# An antibody Fv against the helical face of a Rap1a domain

One glutamine, projecting from a helix of the Rap1a immunity protein domain-containing protein of Hyphobacterium, touched four heavy-chain residues of the starting antibody Fv. Around it lay a largely helical site rich in acidic and amide side chains. All structures and binding effects described here came from computation, and none was measured.

Target sequence: MLTVLAAALSLTAQTAEFTHDPDLLSQYMVQACQVQQVGRNGATEAENLPFCTCLDGELASNASDELYRIFALGSQGAIGEDAQIDAAMAQAESQRIFLEMPAEEQAGVQPVLQSAVLACRDEAPVTTSAQ

Starting Fv: VH: DVQLQESGPSLVKPSQTLSLTCSVTGDSIPSDPWSWIRKFPGNRLEYMGFVGDYAWIYYNPSLKSRISITRDTSKNQYYLDLNSVTTEDTATYYCANTVGSYWGQGTLVTVSA VL: DIVLTQSPATLSVTPGNSVSLSCRASQSVKSRLHWYQQKSHESPRLLIKYADELESGIPSRFSGSGSGTDFTLSINSVETEDFGMYFCQQSLGHLRTFGGGTKLEIK

Residues are numbered sequentially along each chain, with no antibody scheme. Those marked heavy or light are the binder's, and the rest are the target's. The glutamine was Q27, met by heavy S31, P33, D53 and W56. Light K30 and R32 formed salt bridges with target D65, and light R96 with target D23. Each mutant was built on the parent, the best design up to that point, and compared with it.

## The light-chain loops and CDR-H2

The binder bearing light G93→K was predicted to outperform the starting design and became the parent. The glycine in CDR-L3 had made no stable contact, whereas the lysine hydrogen-bonded to target S61, and heavy W56 gained a hydrogen bond to target T53. A long polar side chain probably helped by reaching a surface that glycine could not.

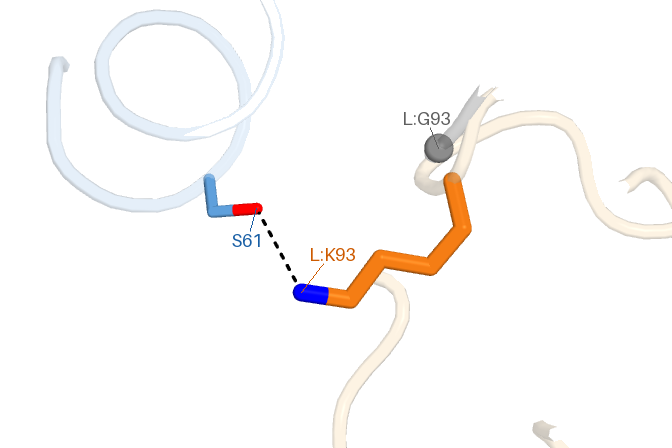
Light G93→K beside target S61, with the old side chain in gray, the new one in orange and target residues in blue. Here and below, any dashes link polar atoms that lie close in one sampled model; a bond that most other predictions lack is treated as absent in the text.

Heavy Y54→R came next, and the model placed it below the parent. This CDR-H2 tyrosine had rested against target Q31 and Q84. Arginine kept Q31 and formed a salt bridge with target E45, but gave up Q84. In this setting, the new charge pair apparently did not repay the loss of the ring.

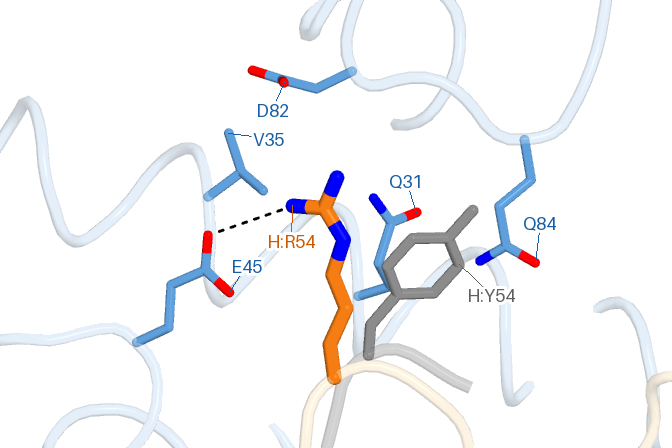
Heavy Y54→R with target Q31, V35, E45, D82 and Q84.

With light Y50→K, the binder was expected to bind far less tightly. The CDR-L2 tyrosine had covered target P22 and hydrogen-bonded to D21. Lysine still touched P22 but bonded to the target's H20 backbone instead, and heavy W56 lost its bond to target T53. A flexible, charged side chain may have been a poor partner for the nonpolar proline ring.

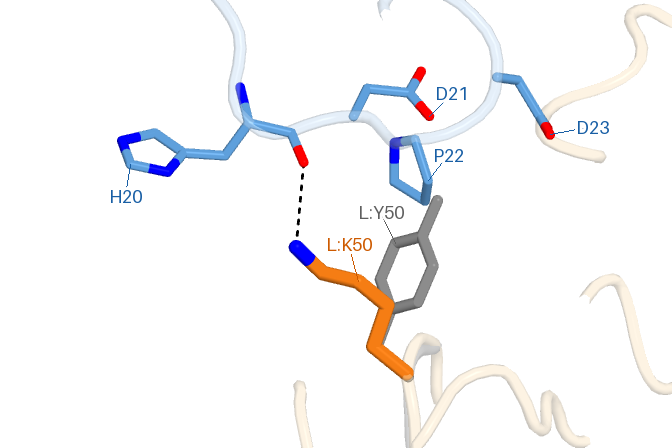
Light Y50→K with target H20, D21, P22 and D23.

## CDR-H2, CDR-H3 and their surroundings

The heavy W56→Y/V99→N variant probably bound better, by the model's estimate, and became the parent. Heavy Y56 kept the tryptophan's contacts with target S26, Q27 and V30 but not those with L49 and T53, and heavy Y58 now lay against T53. In CDR-H3, heavy N99 exchanged the valine's contacts with target D23 for a hydrogen bond to D21, which light Y50 released. Heavy S31 and P33 lost hold of target Q27. An amide suits an acidic neighbor, but neither mutation could be credited separately.

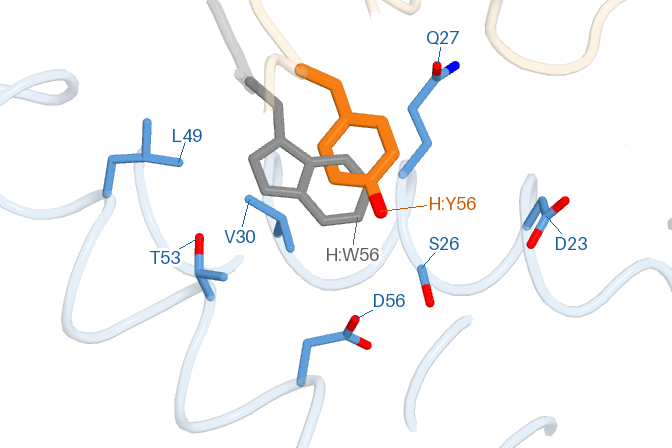
Heavy W56→Y with target D23, S26, Q27, V30, L49, T53 and D56.

Taken together, heavy D53→Y/T98→P and light Y50→L appeared to disfavor binding in the prediction. Heavy Y53 kept the aspartate's backbone hydrogen bond to target Q27 and added contact with Q84. Heavy P98 still touched target D23, and light L50 still touched P22. However, heavy N99 lost its bond to target D21, perhaps because proline constrained CDR-H3.

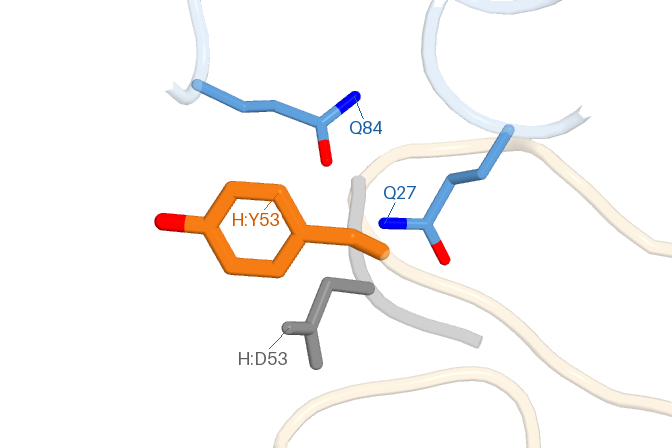
Heavy D53→Y with target Q27 and Q84.

The computed outcome of heavy D53→Y/Y54→R/T98→P was a loss. Heavy Y53 lay against target Q27, Q31 and Q84, taking over the old tyrosine's contacts, while heavy R54 bridged to both E45 and D82. Heavy A55 gained a backbone hydrogen bond to target Q34. These gains were possibly outweighed by losses elsewhere: although heavy P98 stayed on target D23, heavy N99 again left D21, and heavy Y58 left T53.

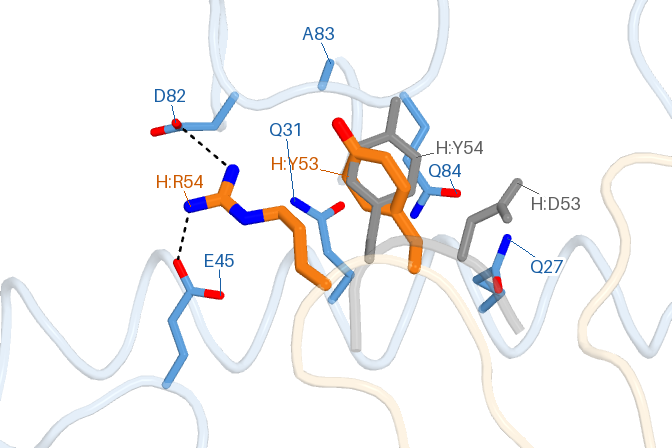
Heavy D53→Y/Y54→R with target Q27, Q31, E45, D82, A83 and Q84.

The binder bearing heavy D53→Y/Y54→R/Y58→I was predicted to perform like the parent, which was kept. Heavy Y53 and R54 repeated their packing and salt bridges. The shorter heavy I58 only grazed target T53, and contacts lapsed between heavy Y56 and target S26, heavy T98 and target D23, and light R32 and target D65. Gains and losses seemed to cancel.

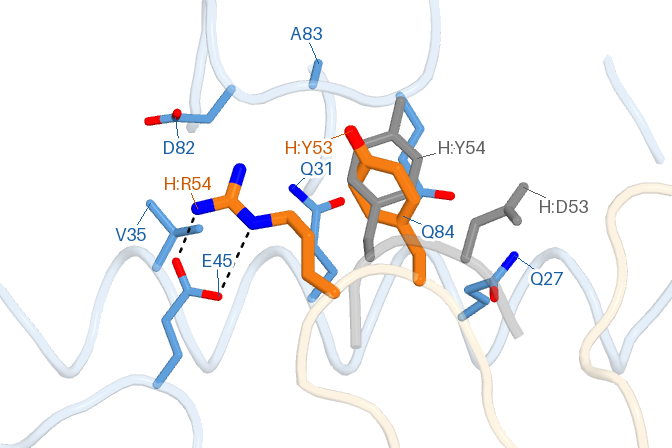
Heavy D53→Y/Y54→R with target Q27, Q31, V35, E45, D82, A83 and Q84.

When heavy D53→Y/T98→P was assessed, it fell far below the parent in the model. Heavy Y53 touched target Q27 and Q84, but heavy P98 made no lasting contact, and heavy N99 lost target D21. That bond had vanished in every mutant with this proline, which lacks both threonine's hydroxyl and a backbone NH. The pattern suggested that the loop accommodated it badly.

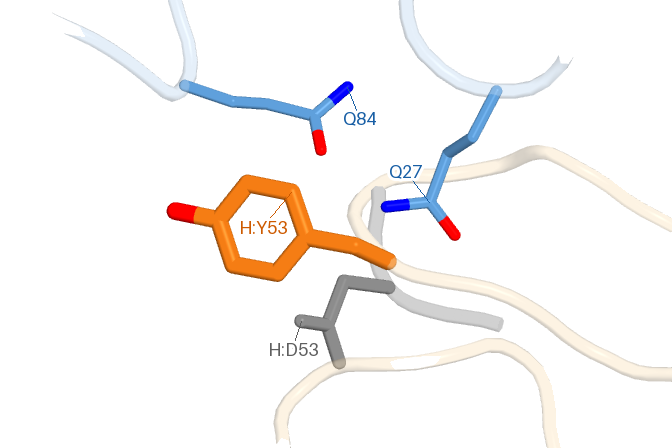
Heavy D53→Y with target Q27 and Q84.

With heavy D53→Y/Y58→I, the binder was expected to bind less tightly. Heavy Y53 covered target Q27, Q31 and Q84, while heavy Y54 moved from Q84 toward V35 and E45. Heavy I58 hardly reached target T53. The same mutations had broken even when heavy R54 accompanied them, so with Y53 present, arginine seemed a better match than tyrosine for the acidic patch.

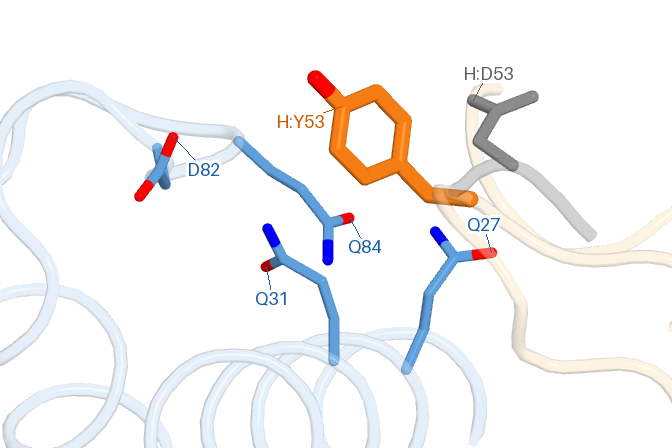
Heavy D53→Y with target Q27, Q31, D82 and Q84.

The light L92→R variant was predicted to bind far worse. The CDR-L3 leucine had rested on target S61, and with arginine the model could not place the binder reliably. A bulky charge may not have fitted there, but no dependable contacts were available to show why.

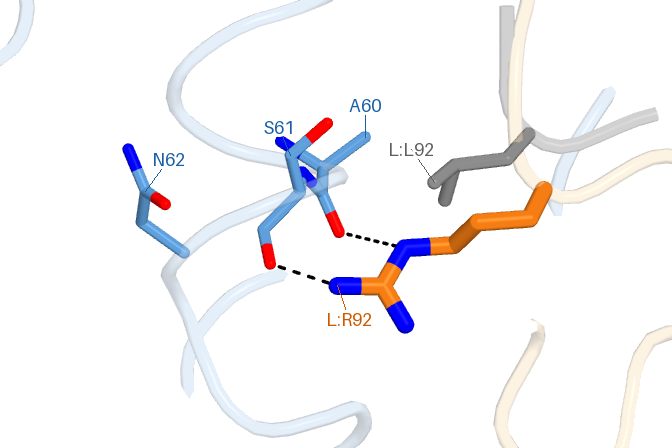
Light L92→R with target A60, S61 and N62.

Taken on its own, the pair heavy D53→Y/Y54→R appeared neutral for predicted binding and was not carried forward. The tyrosine again covered target Q27, Q31 and Q84, and the arginine bridged E45 and D82. Heavy S31 and P33 regained target Q27, while light L92 left S61. The added contacts brought no net benefit, for reasons that were unclear. The comparison did isolate heavy T98→P as a liability, since this pair had lost ground with it.

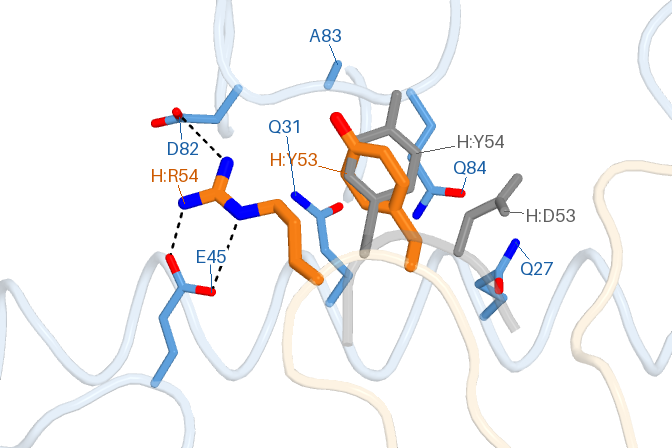
Heavy D53→Y/Y54→R with target Q27, Q31, E45, D82, A83 and Q84.

The modelled outcome of heavy Y58→I was a loss. Isoleucine scarcely touched target T53, where the ring had packed. Heavy Y56 left target S26 and light R32 lost its salt bridge to D65, despite new hydrogen bonds from heavy T98 and light H94. The ring's reach probably helped seat this parent, although its removal had carried no evident cost alongside heavy Y53 and R54.

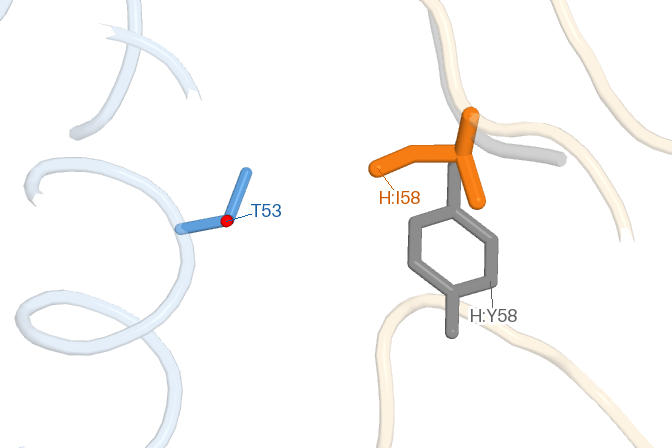
Heavy Y58→I beside target T53.

## From the acidic patch to the light-chain edge

The binder bearing heavy D53→Y/Y54→R and light Y50→L was predicted to outperform the parent and replaced it. Heavy Y53 covered target Q27, Q31 and Q84, heavy R54 bridged E45 and D82, and heavy S31, P33 and A55 engaged Q27 or Q34. Heavy Y58 left target T53, and light L92 and K93 lost their hold on S61. Because the heavy pair alone had been neutral, light L50 made the difference in this background. It touched target P22 just as tyrosine had, so the contacts did not explain the gain, though leucine may have fitted the proline more comfortably.

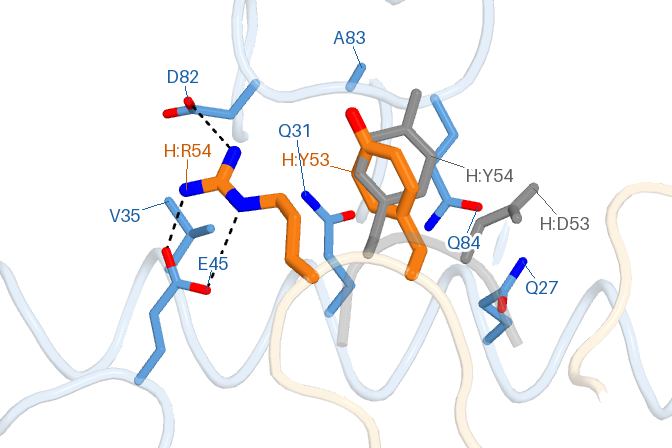
Heavy D53→Y/Y54→R with target Q27, Q31, V35, E45, D82, A83 and Q84.

On assessment, heavy G52→T fell far short of the new parent in predicted binding. The glycine had only brushed target Q27, and the threonine mutant yielded no trustworthy binding orientation. A branched side chain may have crowded the glutamine or distorted CDR-H2.

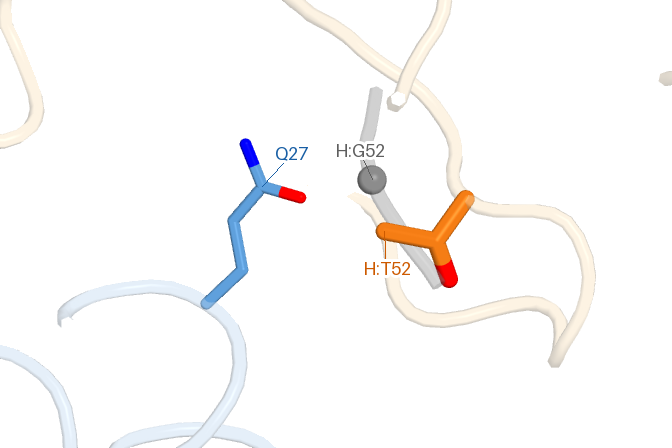
Heavy G52→T beside target Q27.

With heavy R54→G/A55→G and light R96→W, the binder was expected to bind less tightly. The glycines gave up the salt bridges to target E45 and D82 and the backbone bond to Q34. Light W96 barely reached target D23, the arginine's former partner. The binder shifted, bringing heavy Y53 against target Y28 and heavy Y56 against Q34. Losing charge pairs on both chains was a plausible cause, but no single mutation could be blamed.

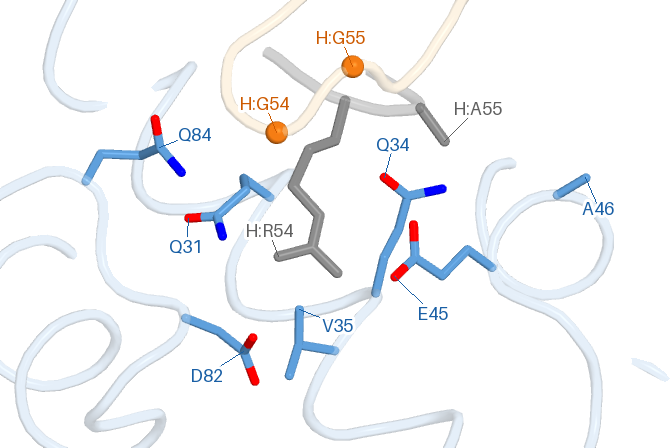
Heavy R54→G/A55→G with target Q31, Q34, V35, E45, A46, D82 and Q84.

The heavy R54→F/Y56→F variant probably bound far worse, according to the model. Heavy F54 traded the salt bridges for contact with target Q31 and Q84, while heavy Y53 lost its packing against Q27 and Q31, suggesting that the rings competed. Heavy F56, lacking the hydroxyl, kept target Q27 and V30 but exchanged S26 for L49 and T53. The two effects could not be separated.

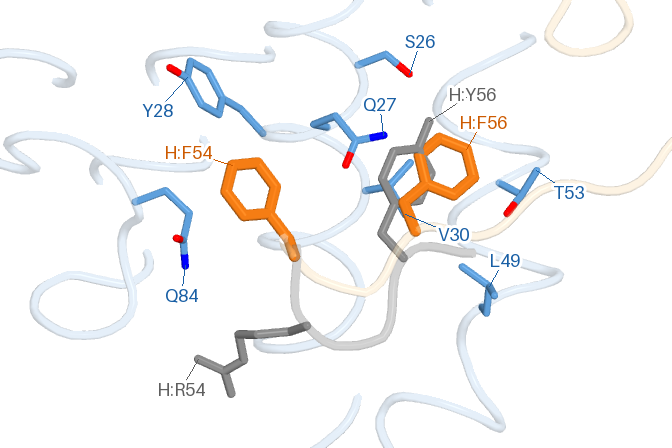
Heavy R54→F/Y56→F with target S26, Q27, Y28, V30, L49, T53 and Q84.

Taken together, light L50→I/S91→Y/K93→R appeared to weaken predicted binding. Light R93 reached further than the lysine, forming a salt bridge with target E58 and hydrogen bonds to S61 and the G57 backbone. Light Y91 settled on target P22, where the serine had only skimmed D23, while light I50 nearly lost P22. Disturbed packing around the proline may have outweighed the new polar contacts, though none of the mutations was tested alone.

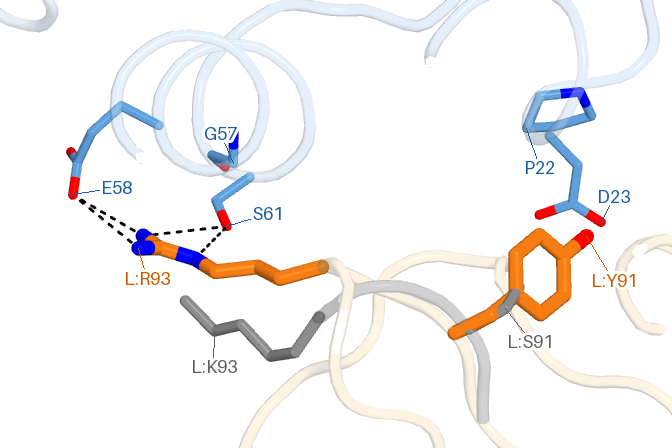
Light S91→Y/K93→R with target P22, D23, G57, E58 and S61.

## The interface as a whole

The best design carried heavy D53→Y/Y54→R/W56→Y/V99→N and light Y50→L/G93→K. It was predicted to bind far better than the starting Fv, and its interface was modelled with confidence.

Final Fv: VH: DVQLQESGPSLVKPSQTLSLTCSVTGDSIPSDPWSWIRKFPGNRLEYMGFVGYRAYIYYNPSLKSRISITRDTSKNQYYLDLNSVTTEDTATYYCANTNGSYWGQGTLVTVSA VL: DIVLTQSPATLSVTPGNSVSLSCRASQSVKSRLHWYQQKSHESPRLLIKLADELESGIPSRFSGSGSGTDFTLSINSVETEDFGMYFCQQSLKHLRTFGGGTKLEIK

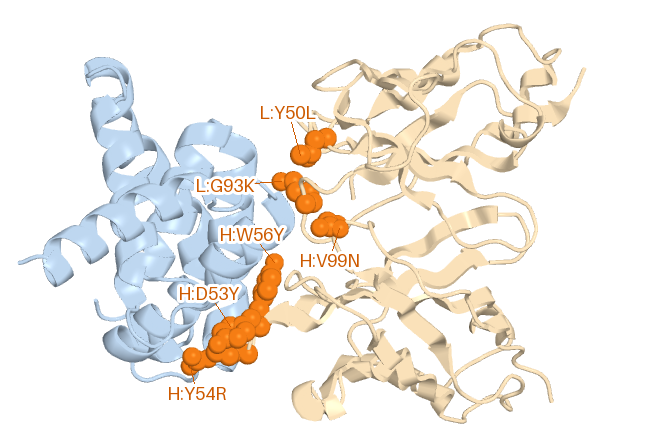
The final complex, with the target in pale blue, the binder in pale orange and side chains that differ from the start as orange spheres.

The predictions favored aromatic cover for the helix bearing target Q27, with tyrosines at heavy 53 and 56 and glycine left at heavy 52. Arginine at heavy 54 suited target E45 and D82, but only with heavy Y53 taking over Q31 and Q84. Target P22 was best served by leucine at light 50, and the best design met target D23 and D21 with heavy T98 and N99.

That design also retained light K30 and R32 against target D65, light H94 against D56 and light R96 against D23, although none was varied alone. Light L92 was worth keeping, and lysine at light 93 helped when introduced, even though its bond to target S61 later faded.

The predictions argued against lysine at light 50, arginine at light 92, threonine at heavy 52 and proline at heavy 98, and less firmly against isoleucine at heavy 58 or stripping out the interface arginines. On this acidic surface, they favored positive charge only in particular places, with the neighboring packing preserved.